Interviewer: The target is the divalent-cation tolerance protein CutA: MILVTAPKGKGVEIARKLVEARIAACVNVGNVKSIYWWQGKIEEDDEEILVIKTRLELVDKIVEYVKRIHPYQVPEIIILPIIGGYEEYLRWVRENTRK

The starting antibody Fv, numbered sequentially along each chain, is: VH: QVQLVQSGAEVKKPGSSVKVSCKASGGSISDYGIGWVRQAPGQGLEWVGSVVPYFDTTNYARKFQGRVTITADKSSNIAYMELTSLRFEDTAVYYCARNSWPVHPKKVKSGFSALVVWGQGTTVTVSS VL: QSALTQPPSASGSPGQSVTISCTGTYNNVGFLDFVSWYQQHAGKVPKLMIFEVSKRPSGVPDRFSGSKSGNTASLTVSGLQAEDEADYYCSSADFSLNALVFGGGTKLTVL

Structure prediction before any mutation:
């Protein structure tokens, strides 16, 4: 599972490209408020968060793909292991990603 | 009030290299992308690549990948573009330009923003 | 040759309006609002006229306007004047190539 943040209104476009390339089975897109330090100030942004579901073998491909198409200077790309879940869903993820 | 002044014209032989400098005044180069654009005689504008000095990151057009190196020296306020293995087709005016957006980690790459302030151009002629 | 397609020429009489098109793909013109337009007079350096599709830098007359629909951006020059005769280039970020890309240019003639 990979977490990516994107500009508001653009997360769907990135998500669509990942699914079209068949390197992600499903991408959830949600609204998020981001709060962070930059140059001595706390900044607040409204962003979109992408929750990317894929096979372990495709994680590096997604990271490289997102790095190429992501508009941000330093894109947030965080990898989380899926330690388990509903097996039929996990099988569906394997079946709907390229080999 | 930022100004970009480039190094002078150069005549080079095929197979050699050229390094063009771009010195900024009236502002630091650290906080913005510096892009390089070339224009062959009678031809259009062609993006070569950029550097974002704050993050020391570069992006190059695929056509130049492997032959171009774009760097910045923040202490001297100078950006450089070096093009190697020169061909006759590399004869062009090479411009440096500063991008419009300041660097920010959670905003679009500065090097993909518009090119606002242009240097005067450096003519590079590749001939035998 | 060019990643973005522009007509090679355009013309109009003084006082008329001319629109120059710039056609790209969903990876560049159609992806985000990173279209810019540059004016270049013969022998001069390029000058930014429009950025972020429709914004004008300070000092650019409001008779220069920009717009976008799908994968096609447009520059409109209204109230044509003799000094508008120049080459015009569009550019866009391209997020598949991880680059800026330019159109091939349009020579605008004022008749």
């Amino acid at each position: 599972m990979i977490l990516v943040t994107a500009p508001k209104g653009k997360g769907v476009e990135i998500a669509r490209k990942l699914v079209e390339a068949r390197i992600a089975a499903c991408v959830n897109v949600g609204n998020v408020k981001s709060i962070y330090w930059w140059q001595g100030k706390i900044e607040e942004d409204d962003e979109e968060i992408l929750v990317i579901k894929t096979r372990l073998e495709l994680v590096d491909k997604i990271v490289e793909y997102v790095k190429r198409i992501h508009p941000y200077q330093v894109p947030e790309i965080i990898i989380l292991p899926i330690i388990g879940g509903y097996e039929e869903y996990l099988r569906w993820v394997r079946e709907n990603t390229r080999k | 009030q930022v100004q970009l002044v480039q190094s002078g014209a150069e005549v080079k032989k095929p197979g050699s290299s050229v390094k063009v400098s771009c010195k900024a005044s009236g502002g630091s180069i650290s906080d913005y992308g510096i892009g390089w654009v070339r224009q062959a005689p009678g031809q259009g504008l062609e993006w070569v690549g950029s550097v974002v000095p704050y993050f020391d990151t570069t992006n190059y057009a695929r056509k130049f990948q492997g032959r171009v190196t774009i760097t910045a020296d923040k202490s001297s306020n100078i950006a450089y573009m070096e093009l190697t293995s020169l061909r006759f087709e590399d004869t062009a005016v090479y411009y440096c330009a500063r991008n419009s957006w300041p660097v920010h980690p959670k905003k679009v790459k500065s090097g993909f923003s518009a090119l606002v302030v242009w240097g005067q151009g450096t003519t590079v002629t590749v001939s035998s | 040759q060019s990643a973005l397609t522009q007509p090679p020429s355009a013309s109009g009489s003084p006082g008329q309006s001319v629109t120059i098109s710039c056609t790209g793909t969903y990876n560049n013109v159609g992806f985000l609002d990173f279209v810019s337009w540059y004016q270049q007079h013969a022998g001069k350096v390029p000058k930014l006229m429009i950025f972020e599709v429709s914004k004008r830098p300070s000092g650019v007359p409001d008779r220069f306007s920009g717009s976008k629909s799908g994968n096609t951006a447009s520059l409109t020059v209204s109230g044509l004047q003799a000094e508008d005769e120049a080459d015009y280039y569009c550019s866009s970020a391209d997020f598949s190539l991880n680059a800026l890309v330019f159109g091939g240019g349009t020579k605008l003639t004022v008749l």

Designer: All structures and binding effects here are computed, not measured.

Interviewer: VL Leu32 rests against the target's Lys10 and Pro71. Does Leu32 to Val weaken or strengthen the grip?

Designer: Neither, the predicted grip is essentially unchanged. Valine only grazes Lys10 and no longer reaches Pro71, so that packing seems to matter little. Leucine stays.

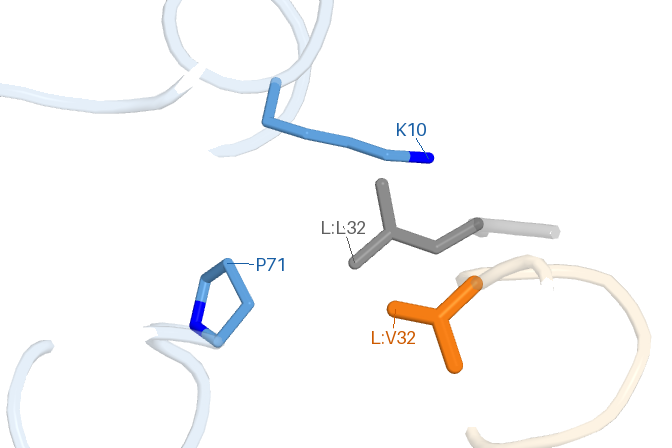
VL Leu32 to Val near the target's Lys10 and Pro71, with the old side chain gray, the new one orange and target residues blue. Only one of the repeated predictions is pictured each time, with dashes for its possible hydrogen bonds; the text counts only contacts that most of the models share.

Interviewer: Next come VH His104 to Ala and VL Phe34 to Tyr. The histidine lies against the target's Tyr36, Trp38 and Glu43, hydrogen-bonding to Glu43; Phe34 has no stable contact. What happens to complex formation?

Designer: It is predicted to be disfavoured. Alanine keeps only Trp38, and VL Tyr34 finds no partner. Losing the histidine's ring and hydrogen bond is a plausible cause, though the mutations aren't separated.

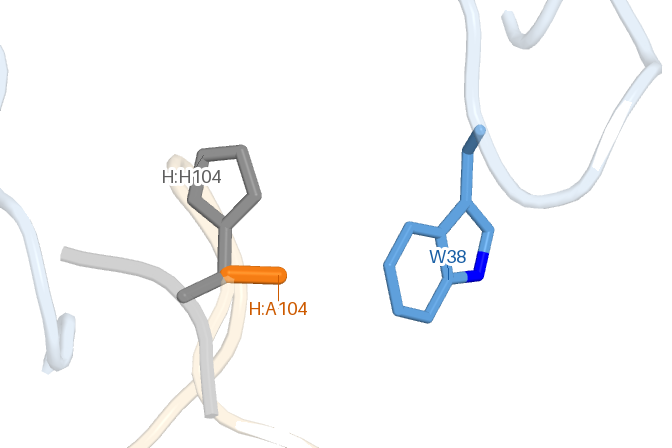
VH His104 to Ala near the target's Trp38, with the old binder laid onto the new pose.

Interviewer: VH Lys106 touches the target's Tyr36 and Tyr72 and forms salt bridges with Glu47 and Glu76. Does Lys106 to Arg undermine what the current lead does well?

Designer: No, it is predicted to build on it, and becomes the current lead. Arginine keeps the salt bridges and Tyr36, and adds hydrogen bonds to the target's Thr5 and Ser34. Its broad, charged tip probably suits this acidic, polar site.

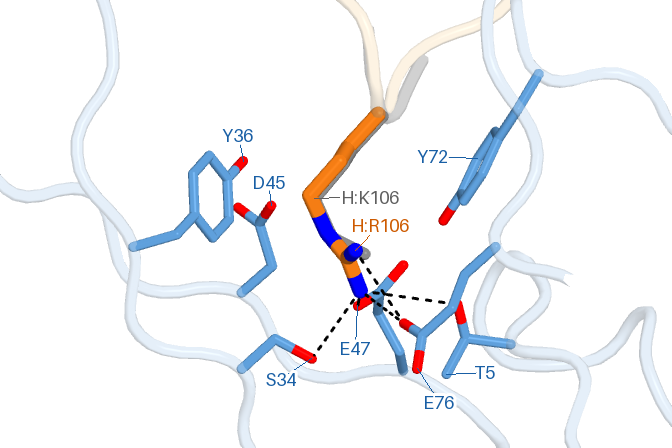
VH Lys106 to Arg among the target's Thr5, Ser34, Tyr36, Glu47 and Glu76.

Interviewer: Would replacing that new arginine, VH Arg106 to Ser, strengthen the grip alongside VL Leu32 to Glu, at the contact with the target's Lys10 and Pro71?

Designer: No, the predicted grip is much weaker. Serine loses the salt bridges, and the glutamate makes no lasting contact. The missing positive charge is a likely cause, though either mutation could contribute.

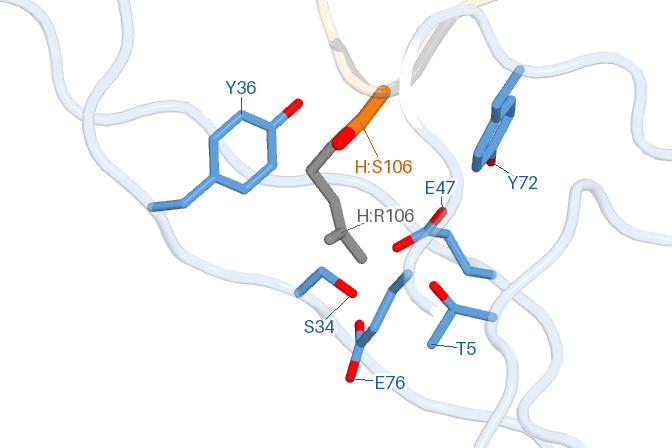
VH Arg106 to Ser near the target's Tyr36, Glu47 and Glu76.

Interviewer: Another variant pairs VH Arg106 to Tyr, at the same acidic site, with VH Phe55 to Leu, which replaces a ring lying on the target's Gln73 and Val74. Weaker or stronger?

Designer: Far weaker, by prediction. Tyrosine touches the target's Tyr36 and makes a backbone hydrogen bond with Tyr72, but cannot form salt bridges. Leucine loses Val74. Both losses may count.

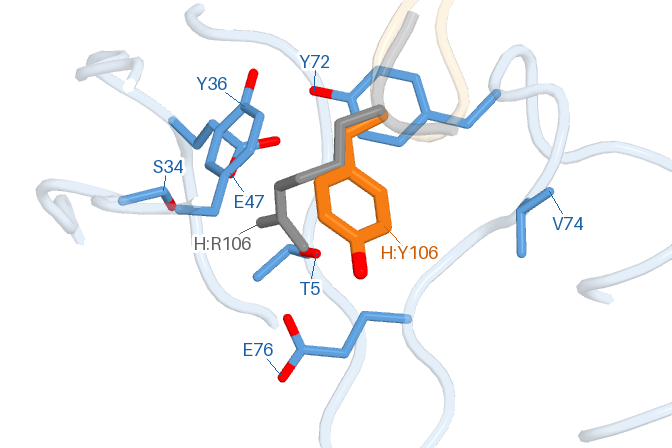
VH Arg106 to Tyr near the target's Tyr36, Glu47, Tyr72 and Glu76.

Interviewer: VH Lys107 bonds backbone to backbone with the target's Gln73. How does Lys107 to Gly affect complex formation?

Designer: It is predicted to be favoured, giving a new current lead. The backbone bond survives. VH His104 gains a hydrogen bond to the target's Tyr36, and VH Pro105 one to the Gln73 backbone, although VH Arg106 lets go of Thr5 and Ser34. Glycine may let this loop, CDR-H3, settle more closely.

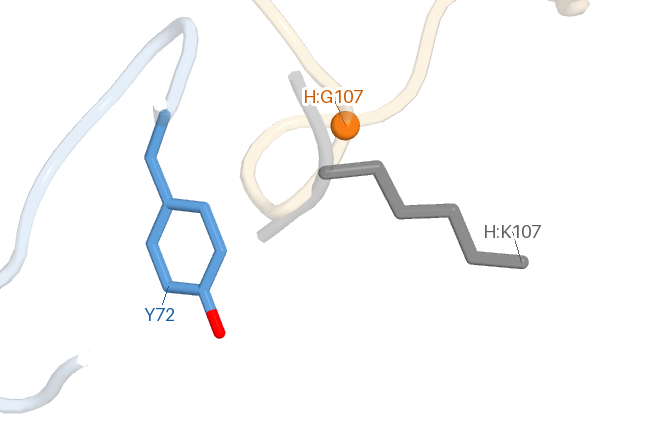
VH Lys107 to Gly near the target's Tyr72.

Interviewer: Its neighbour, VH Val108, only brushes the target's Pro71 and Gln73. Does Val108 to Gly undermine the current lead?

Designer: Yes, severely in the predictions. Glycine also just skims the surface, and VH His104 loses its bond to the target's Tyr36. The contacts hardly explain so large a drop; valine may hold the loop in shape.

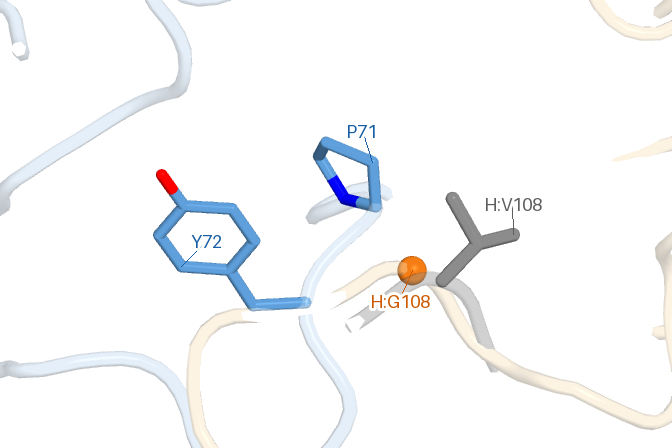
VH Val108 to Gly near the target's Pro71 and Tyr72.

Interviewer: VH Lys109 hydrogen-bonds to the target's backbone at Lys67, Arg68, His70 and Pro71. VL Phe31 lies against the target's Glu13, Ile14, Lys17 and Ile69. Would Lys109 to Pro with Phe31 to Tyr strengthen the grip?

Designer: No, the modelled grip weakens. Tyrosine gains hydrogen bonds with Lys10 and Ile69, but proline gives up all the lysine's bonds and merely leans on the target's Gln73. That loss probably outweighs the gain.

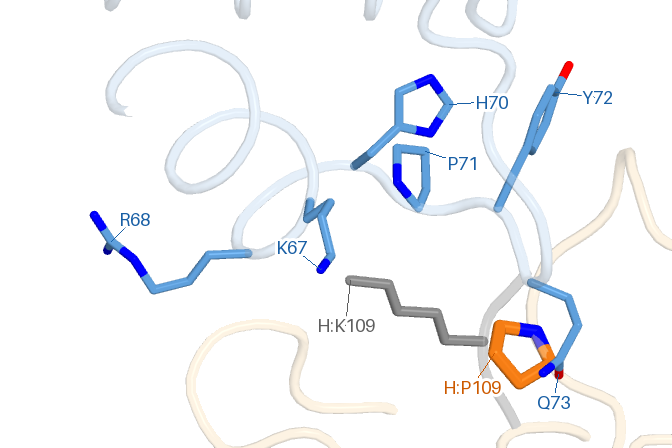
VH Lys109 to Pro near the target's Lys67, Arg68, His70, Pro71 and Gln73.

Interviewer: Does VH Lys109 to Pro alone, at those same backbone contacts, weaken or strengthen the grip?

Designer: It greatly weakens the predicted grip. Proline rests on the target's Tyr72 and Gln73, but has neither a backbone NH nor a charged tip to donate hydrogen bonds. Lysine probably anchors the loop by capping exposed carbonyls at the end of a target helix.

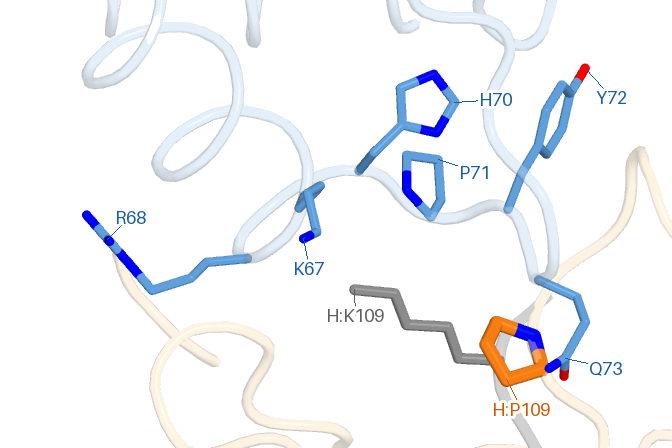
VH Lys109 to Pro on its own, beside the target's Lys67, Arg68 and His70 through Gln73.

Interviewer: VH Tyr54 sits against the target's Trp38, and VH Gly107 bonds to the backbone of its Gln73. What do Tyr54 to Val and Gly107 to Leu do to complex formation?

Designer: It is predicted to be strongly disfavoured. Valine loses Trp38, while leucine keeps the backbone bond and adds no contact. Lost aromatic packing, a less adaptable loop, or both could be responsible.

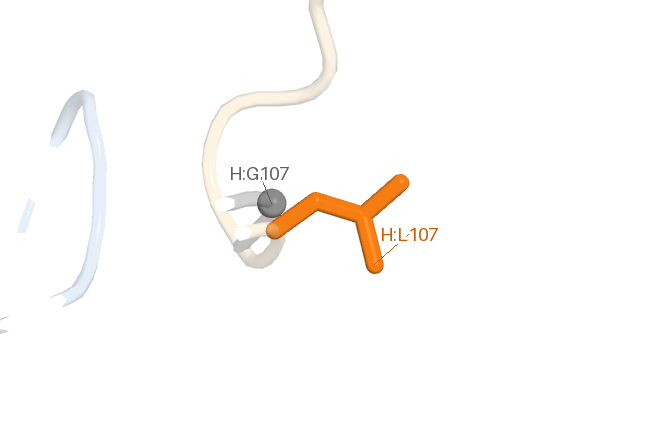
VH Gly107 to Leu, with no target residue close enough to be drawn.

Interviewer: Does VL Phe31 to Tyr alone, against the target's Glu13, Ile14, Lys17 and Ile69, undermine the current lead?

Designer: No, it is predicted to keep pace. Tyrosine trades the Ile14 contact for a hydrogen bond to the Ile69 backbone, apparently an even exchange. Phenylalanine stays.

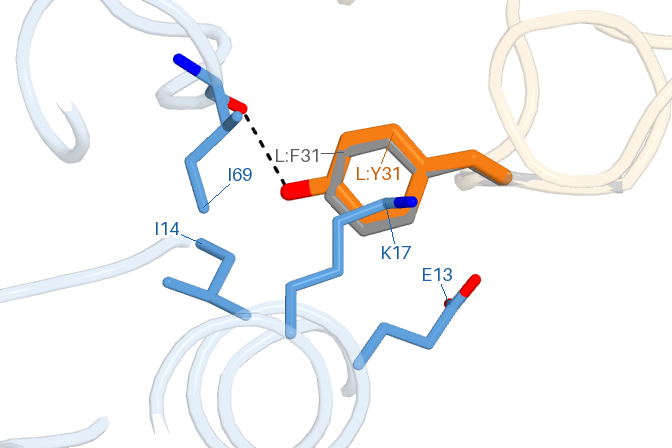
VL Phe31 to Tyr among the target's Glu13, Ile14, Lys17 and Ile69.

Interviewer: Would VH Phe55 to Tyr, where the ring meets the target's Gln73 and Val74, strengthen the grip?

Designer: No, predicted binding weakens. Tyrosine touches the same residues, so the contacts don't show why. Perhaps its hydroxyl is partly buried without a partner.

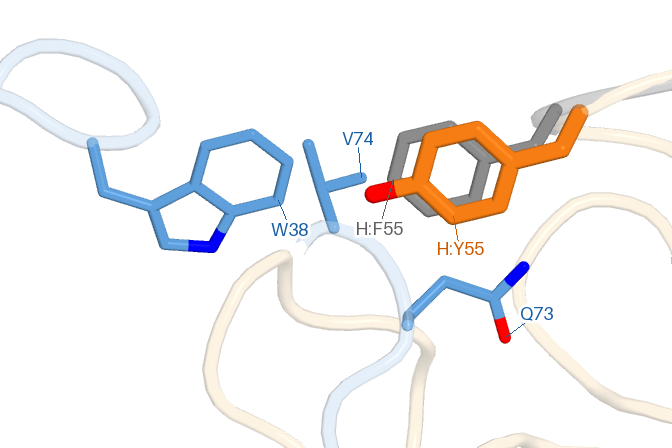
VH Phe55 to Tyr near the target's Trp38, Gln73 and Val74.

Interviewer: VH Ser113 has no lasting target contact, and the backbone of VL Tyr26 bonds to the target's Lys17. Do Ser113 to Gly and Tyr26 to Asp weaken or strengthen the grip?

Designer: They strengthen it in the model, and this variant becomes the current lead. Aspartate keeps the backbone bond, and glycine stays off the target. A negative charge may suit Lys17, or glycine may ease the loop; neither can be credited alone.

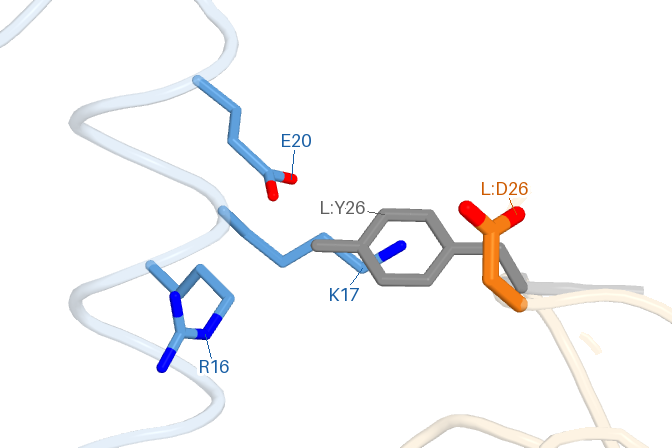
VL Tyr26 to Asp near the target's Arg16, Lys17 and Glu20.

Interviewer: How does VH Tyr54 to Phe, against the target's Trp38, affect complex formation?

Designer: It is predicted to leave it essentially unaffected. Phenylalanine still meets Trp38, suggesting the hydroxyl is dispensable. Tyrosine stays.

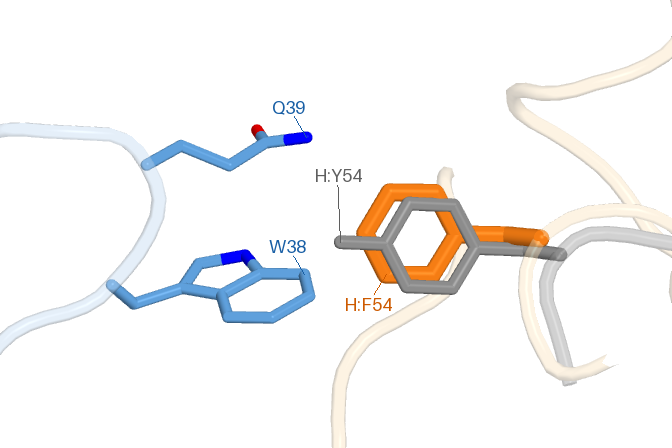
VH Tyr54 to Phe near the target's Trp38 and Gln39.

Interviewer: VH Arg106 now lies along the target's Tyr36 and Tyr72, with salt bridges to Asp45 and Glu47. Does Arg106 to Gln undermine the current lead?

Designer: Yes, it is predicted to undermine it. Glutamine still touches both tyrosines and hydrogen-bonds to Tyr36, but the salt bridges vanish. Polarity without charge seems insufficient here.

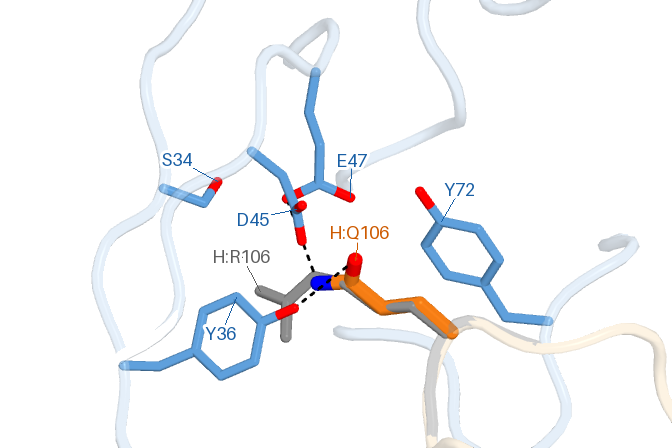
VH Arg106 to Gln among the target's Tyr36, Asp45, Glu47 and Tyr72.

Interviewer: Which design is best overall?

Designer: The one carrying VH Lys106 to Arg, Lys107 to Gly and Ser113 to Gly, plus VL Tyr26 to Asp. It is predicted to bind far better than the start, with a confidently modelled interface: VH: QVQLVQSGAEVKKPGSSVKVSCKASGGSISDYGIGWVRQAPGQGLEWVGSVVPYFDTTNYARKFQGRVTITADKSSNIAYMELTSLRFEDTAVYYCARNSWPVHPRGVKSGFGALVVWGQGTTVTVSS VL: QSALTQPPSASGSPGQSVTISCTGTDNNVGFLDFVSWYQQHAGKVPKLMIFEVSKRPSGVPDRFSGSKSGNTASLTVSGLQAEDEADYYCSSADFSLNALVFGGGTKLTVL

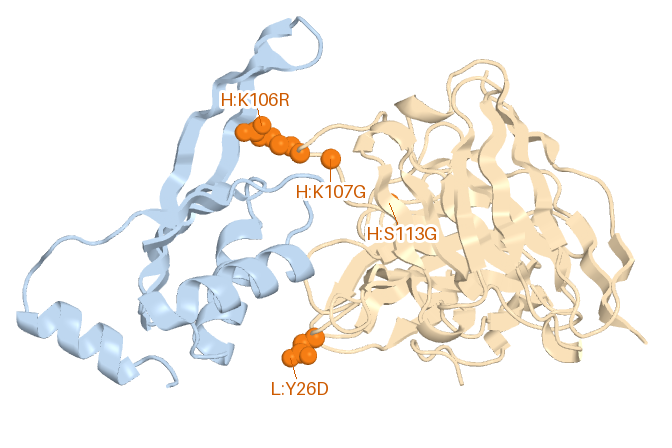
The whole final complex, target pale blue and binder pale orange, with side chains that differ from the start as orange spheres.

Interviewer: What does this target want from a binder?

Designer: The predictions favour a CDR-H3 that bonds to the target's backbone from Lys67 to Val74 and brings positive charge to its Asp45 and Glu47. In VH, that means arginine at 106 and lysine at 109, with glycine at 107 and valine at 108 probably setting the loop's shape.

They also favour keeping rings around that core: VH His104 by the target's Tyr36 and Glu43, tyrosine or phenylalanine at VH 54 against Trp38, phenylalanine at VH 55 against Val74, and either aromatic at VL 31. VL 32 accepts leucine or valine, while VL Asp26 and VH Gly113 are supported only as a pair.

In VH, they argue against an uncharged residue at 106, glycine at 108, proline at 109 and tyrosine at 55.